Q: The target is a KOW domain-containing protein from Poribacteria bacterium, and its sequence, possibly a single domain, is: MTEQSRLSIGDEVLIITGADDENTGVLVGSNEDTVNERMLYTVKIENRLWVGPANRVFSTGTTAEDARELLREYEAKQSDELLVQQAQREEEERRLTEAEDVEEAEPTEE

The starting nanobody, numbered sequentially like the target, is: QVQLVESGGGLVQAEGSLRLSCLVSGDISGVYILGWYRQAPGKQREFVARIFSSGRIKYADSVRGRFTISKDNSKKTLYLQMGSLQPEDTAVYYCRLLTSVPYWGQGTQVTVSS

Folding the sequences together gives this model.
């Protein structure tokens, strides 16, 4: 079995475009999306270009079923990170409010 | 670059046990799937077990209840504890890491004698 260690320009790739929609094409470019801090890939499909996030692009040695499982793990991790960030912000805000309510220093434990 | 090195294969009697190890070299932080596959002579390579970076686990029906997949993140090692081994489990066992690209180990032979 021959496998590539990473995706390169010119590779044939599998792209996951929707819940039941996938395509194959040739990886022709990449660029950084600095606004969303992610990598975008450009894939040529026959006579058109598809541009999308790197986590939807896989080697053709990967089945669509496996690719979708990996994509789901990406999405679940991103959702968990957003929830953790929200909880940390709420906790920090609560701590700052509690600190502001302490008007006088009390003797600490002895 | 990522490399996978399996070990722990060998000859074992039926009903015996073996523990396979797969050392993952390289940086594998982030989202991935680690798994075990096997290929018996004259047969296609088949899925055995996988563990997701999230900790979720799946098994093939033929090994559920007898095999246990696990990972030790500090040692960067994937394990397969195989119990109640039968001659039908004889195969070359492969470790696989899936990111955007699949990585395979060289395989380790497991032979179960009757």
């Amino acid at each position: 079995m021959t496998e590539q260690s990473r995706l390169s320009i010119g590779d044939e790739v599998l792209i996951i475009t929707g819940a039941d929609d996938e395509n194959t094409g040739v990886l022709v470019g990449s660029n950084e999306d600095t606004v969303n801090e992610r990598m975008l890939y450009t894939v040529k499909i026959e006579n058109r270009l598809w541009v999308g996030p790197a986590n939807r692009v896989f080697s053709t040695g990967t089945t669509a079923e496996d690719a979708r499982e990996l994509l789901r793990e990406y999405e679940a991790k991103q959702s968990d990170e957003l929830l953790v960030q929200q909880a940390q912000r709420e906790e920090e805000e609560r701590r700052l409010t509690e600190a502001e309510d302490v008007e006088e220093a009390e003797p600490t434990e002895e | 670059q990522v490399q996978l090195v399996e070990s722990g294969g060998g000859l074992v009697q039926a009903e015996g046990s073996l523990r396979l190890s797969c050392l993952v070299s390289g940086d594998i932080s982030g989202v991935y799937i680690l798994g075990w596959y096997r290929q018996a002579p004259g047969k296609q390579r088949e899925f055995v077990a996988r563990i997701f970076s999230s900790g979720r686990i799946k098994y093939a029906d033929s090994v559920r209840g007898r095999f246990t997949i696990s990972k030790d993140n500090s040692k960067k090692t994937l394990y397969l504890q195989m119990g109640s081994l039968q001659p039908e489990d004889t195969a070359v066992y492969y470790c696989r890491l899936l990111t955007s690209v699949p990585y395979w180990g060289q395989g380790t032979q497991v032979t179960v004698s009757s």

A: All structures and binding effects here are model predictions, so experiments might show something different.

Q: What happens in the first trial, R50→K/R96→L on the nanobody?

A: The pair is predicted to bind worse than the starting design. In CDR2, lysine keeps the salt bridges that R50 makes with the target's D66 and E69. In CDR3, leucine cannot replace R96's salt bridge to D66 and finds no steady partner. That lost charge pairing is the likelier cost, though the pose also shifts. The starting design remains the running best.

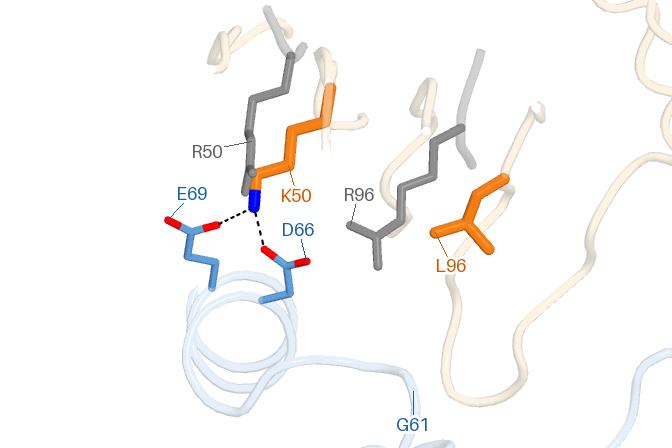
R50→K/R96→L is shown near target G61, D66 and E69, with old side chains gray, new ones orange and target residues blue. Only one of the repeated predictions is pictured each time, with dashes for its possible hydrogen bonds; the description keeps to bonds found in a majority of the models.

Q: How does V31→I/L98→N fare?

A: It underperforms in silico and is dropped. In CDR1, isoleucine meets the same target residues as valine: L70, E73, Y74 and K77. In CDR3, L98 rests against the target's T62 and D66, which the more polar asparagine only grazes. Weaker packing there may explain the result.

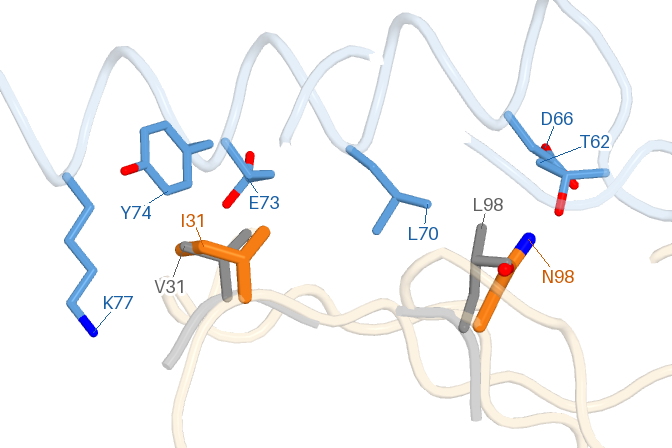
V31→I/L98→N is shown with target T62, D66, L70, E73, Y74 and K77.

Q: And R56→S/R96→Y?

A: Predicted binding is far worse, and the model cannot place the nanobody reliably. In the running best, R56 in CDR2 forms a salt bridge with the target's E73, and R96 with its D66. Removing positive charges that face an acidic helix plausibly costs the anchoring, so both arginines stay.

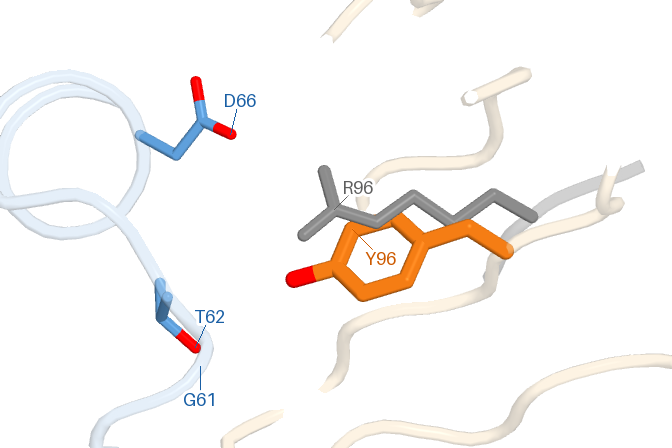
R96→Y is shown beside target G61, T62 and D66.

Q: What about S54→L/R56→I, both in CDR2?

A: This design underperforms badly in silico and is discarded. S54 hydrogen-bonds to the target's E73, the same glutamate that R56 pairs with. Hydrocarbon side chains can offer a carboxylate neither interaction, which may be why no trustworthy binding arrangement emerges.

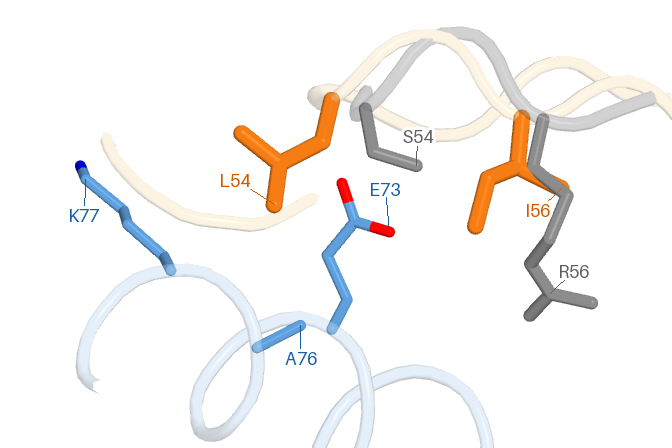
S54→L/R56→I is shown near target E73, A76 and K77.

Q: What comes of F52→L/S100→N?

A: It outperforms the starting design in silico. In CDR3, N100 keeps serine's backbone-to-backbone hydrogen bond with the target's S59, and its amide adds hydrogen bonds to the backbone of target A54 and V57. In CDR2, leucine still lies against target E73, though it misses the E69 contact that phenylalanine makes.

The nanobody's salt bridges also rearrange: R56 gains E69, K58 moves from E69 to E65, and R50 loses D66. The new hydrogen bonds are an attractive explanation, but the replacements are not tested separately. Both enter the running best.

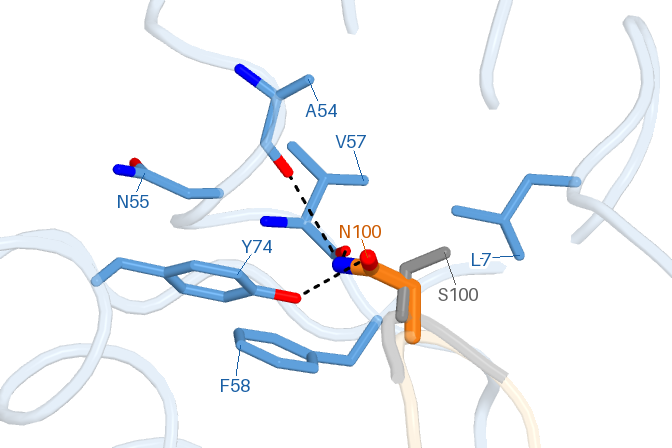
S100→N is shown among target L7, A54, N55, V57, F58 and Y74.

Q: With those in place, what does I33→S/N100→Q do?

A: Predicted binding is about level with the running best, which stays as it is. Glutamine preserves asparagine's hydrogen bonds and also reaches the target's L7. In CDR1, serine gives up I33's packing against target D66 and L70, retaining only a faint touch on L70. A gain may offset a loss, or neither may matter much.

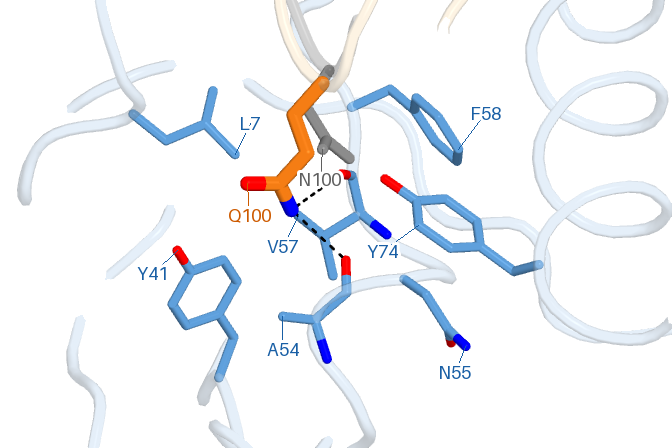
N100→Q is shown with target L7, A54, V57, F58 and their neighbours.

Q: How does G30→F/V31→P in CDR1 turn out?

A: The pair is predicted to bind better. Glycine, having no side chain, scarcely reaches the target's K77, whereas phenylalanine lies against both E73 and K77, whose carbon stems can support a ring. Proline retains valine's contacts with target L70, E73 and Y74, and may stiffen the loop.

Nearby, the nanobody's S53 gains a hydrogen bond to E73 while R56 loses its salt bridge there, so that particular pairing seems dispensable. Both replacements are carried forward.

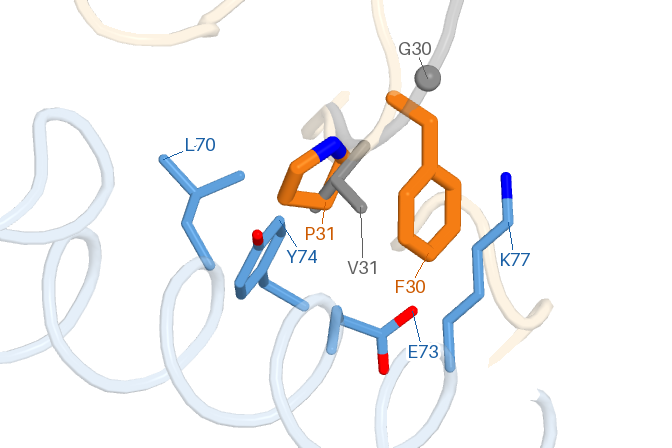
G30→F/V31→P is shown against target L70, E73, Y74 and K77.

Q: What is the outcome of S54→G/L98→T?

A: It underperforms the running best in silico and is set aside. Glycine keeps the backbone hydrogen bond to target E73 but has no hydroxyl to bond with. Threonine touches the target's T62 instead of covering D66 and L70 as leucine now does. Either loss could matter, and the second echoes the result with asparagine at 98.

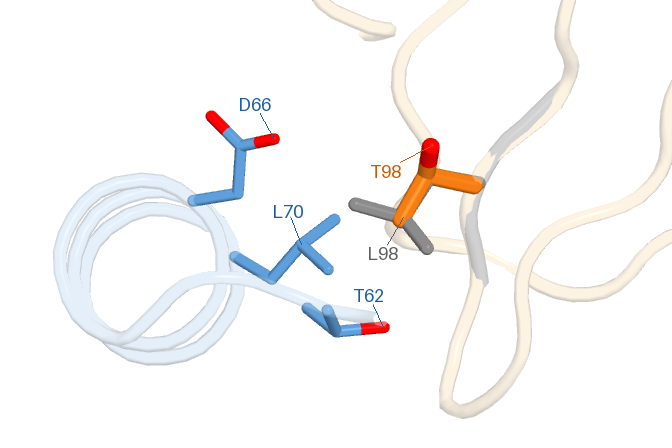
L98→T is shown beside target T62, D66 and L70.

Q: And P31→L/V101→N?

A: The prediction is for much worse binding, with no dependable placement on the target. In the running best, P31 fits against the target helix at L70, E73 and Y74, while V101 in CDR3 nestles against the target's S5, R6 and L7. Leucine may alter the CDR1 loop, and asparagine may be too polar for valine's site. Neither is kept.

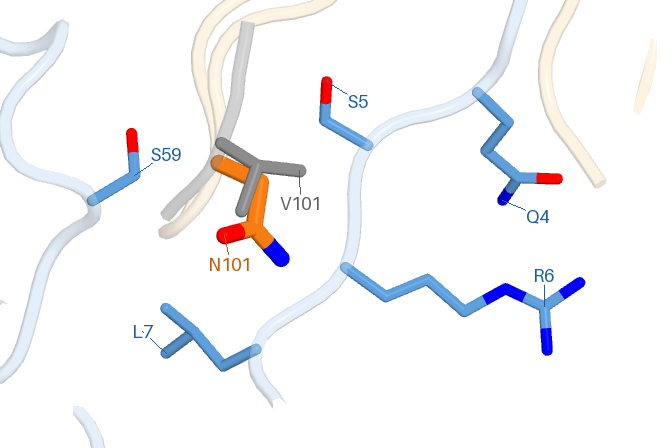
V101→N is shown near target Q4, S5, R6, L7 and S59.

Q: What does P102→I/Y103→L in CDR3 bring?

A: It outperforms in silico and becomes the running best. Proline only brushes the target's Q4 and S59, while isoleucine settles against G61, where the lack of a side chain leaves room. Leucine, however, gives up Y103's packing on target S5 and the hydrogen bond to its backbone, making just fleeting contact with E3 and Q4. With such mixed changes, the contacts do not fully explain the gain.

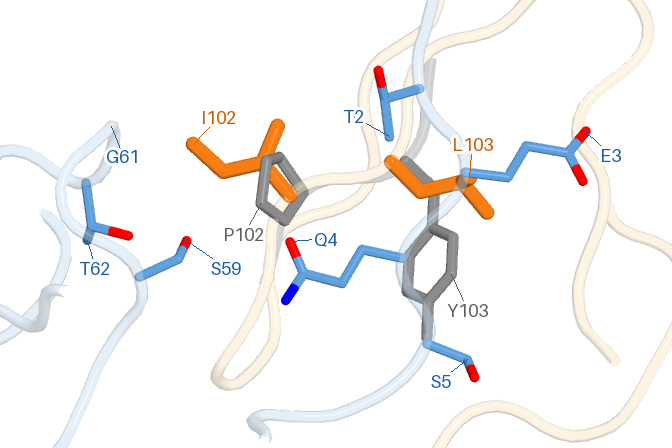
P102→I/Y103→L is shown with target E3, Q4, S5, S59, G61 and their neighbours.

Q: How about P31→V/Y32→R in CDR1?

A: This design is predicted to bind far worse, and it is dropped. The restored valine touches target E73, Y74 and K77 but misses L70. Arginine, like the tyrosine it replaces, stays marginal and forms no salt bridge. The nanobody's F30 and L52 both lose E73, and R50 loses E69, suggesting that CDR1 and CDR2 sit less well on the helix.

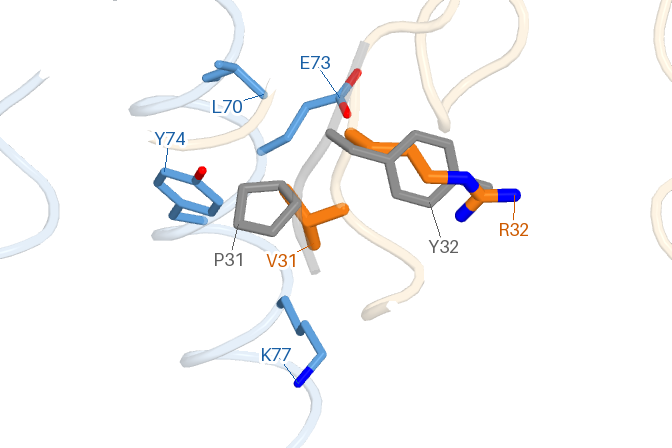
P31→V/Y32→R is shown near target L70, E73, Y74 and K77.

Q: What follows from I33→V/S53→A?

A: In silico it underperforms, leaving the running best unchanged. The shorter valine keeps target L70 but loses D66, and alanine cannot make S53's hydrogen bond to target E73. Since a design with serine at 33 holds level, the missing hydroxyl at 53 is the stronger suspect.

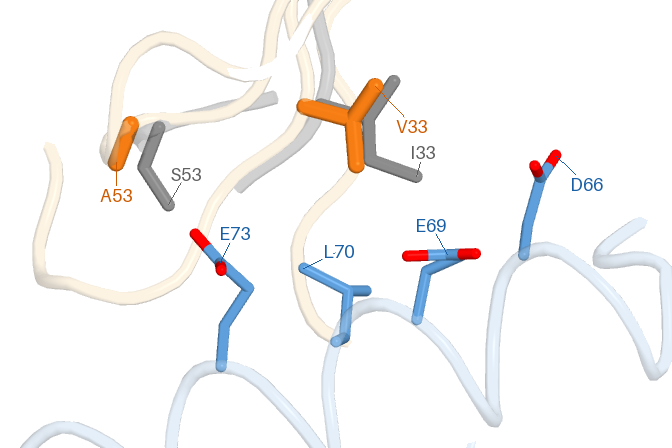
I33→V/S53→A is shown with target D66, E69, L70 and E73.

Q: What does S54→V/N100→T do?

A: Worse binding is predicted, so neither replacement stays. Valine leans on target E73 without serine's hydrogen bonds. Threonine keeps the backbone link to target S59 but loses the bonds to A54 and V57, probably because it lacks the amide's reach. Both positions give up polar interactions, and either could be responsible.

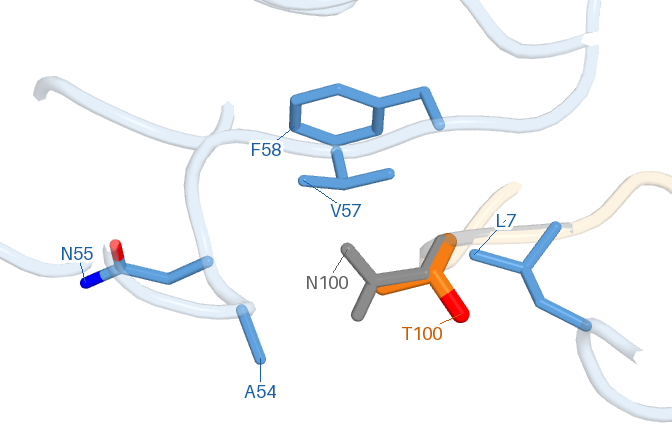
N100→T is shown among target L7, A54, N55, V57 and F58.

Q: And L52→I/S53→N in CDR2?

A: There is little change in predicted binding, and the running best stands. Isoleucine contacts target E69 and E73, as leucine does in the running best. Asparagine preserves the hydrogen bond to E73 and adds some packing, though the nanobody's S54 loses its backbone bond there. This fits the idea that position 53 needs a hydrogen-bond donor, not necessarily serine.

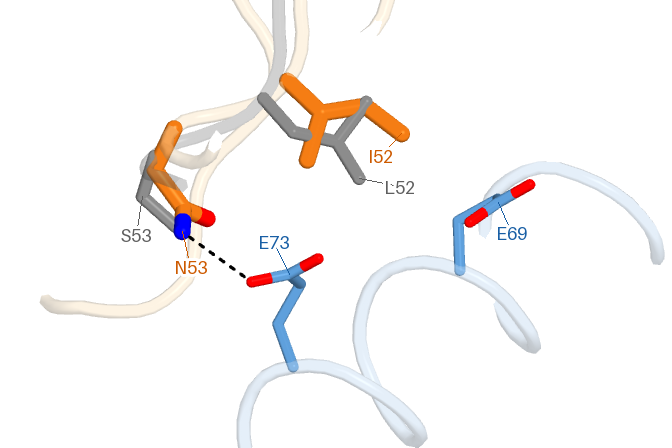
L52→I/S53→N is shown beside target E69 and E73.

Q: How does T99→W/N100→S in CDR3 perform?

A: It underperforms by a wide margin in silico and is discarded. Despite its size, tryptophan only skims the target's F58 and L70, just as threonine does. Serine retains the backbone bond to target S59 but forfeits those to A54 and V57. That loss probably contributes, and the bulky ring may also disturb the loop.

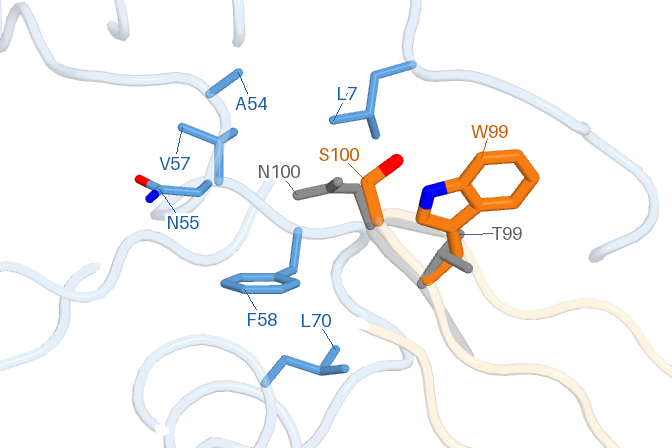
T99→W/N100→S is shown with target L7, A54, N55, V57, F58 and L70.

Q: What about T99→I/I102→V?

A: The pair is predicted to bind far worse and is not kept. Isoleucine at 99 makes only glancing contact with the target, and valine at 102 still meets target G61. Farther away, the nanobody's L52 loses target E69. These small changes do not explain so large a drop, though threonine at 99 may help shape CDR3.

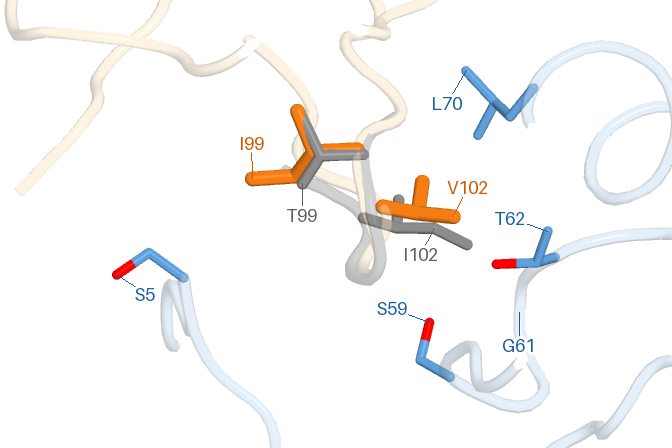
T99→I/I102→V is shown near target S5, S59, G61, T62 and L70.

Q: Which design is best overall?

A: The one carrying G30→F/V31→P/F52→L/S100→N/P102→I/Y103→L. It is predicted to bind far better than the starting design, with a confidently modelled interface. Its sequence is: QVQLVESGGGLVQAEGSLRLSCLVSGDISFPYILGWYRQAPGKQREFVARILSSGRIKYADSVRGRFTISKDNSKKTLYLQMGSLQPEDTAVYYCRLLTNVILWGQGTQVTVSS

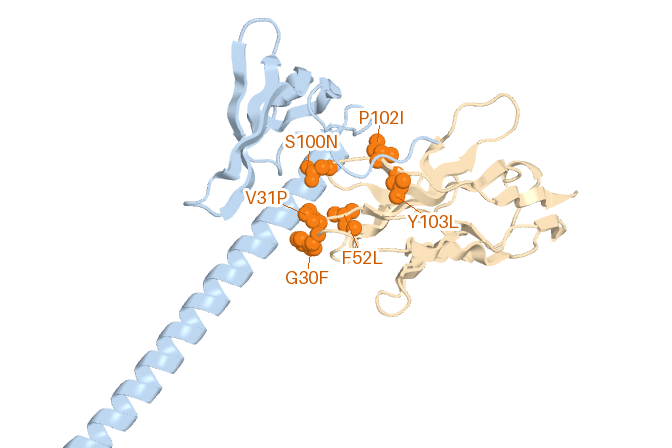
The whole final complex is shown with the target pale blue, the nanobody pale orange and the side chains that differ from the start as orange spheres.

Q: What does this target want from a binder?

A: Because the replacements come in pairs, single-position preferences are inferences. Along the target's acidic helix, the predictions favor positive side chains, with the nanobody's R96 facing D66, R50 and R56 facing E69, and K58 facing E65. Around target E73 they favor small hydrogen-bond donors: serine or asparagine at nanobody position 53, and serine at 54.

They also favor nonpolar packing on that helix from the nanobody's F30, P31, L98 and a leucine or isoleucine at 52. In CDR3, an asparagine or glutamine at 100 reaches the target backbone at A54 and V57, while V101 covers the target's S5 to L7 and I102 meets its G61.

The predictions argue against removing the charge at nanobody position 56 or 96, losing the donor at 53 or 54, shortening the side chain at 100, making 98 or 101 polar, and replacing P31 or T99 with larger hydrophobic residues.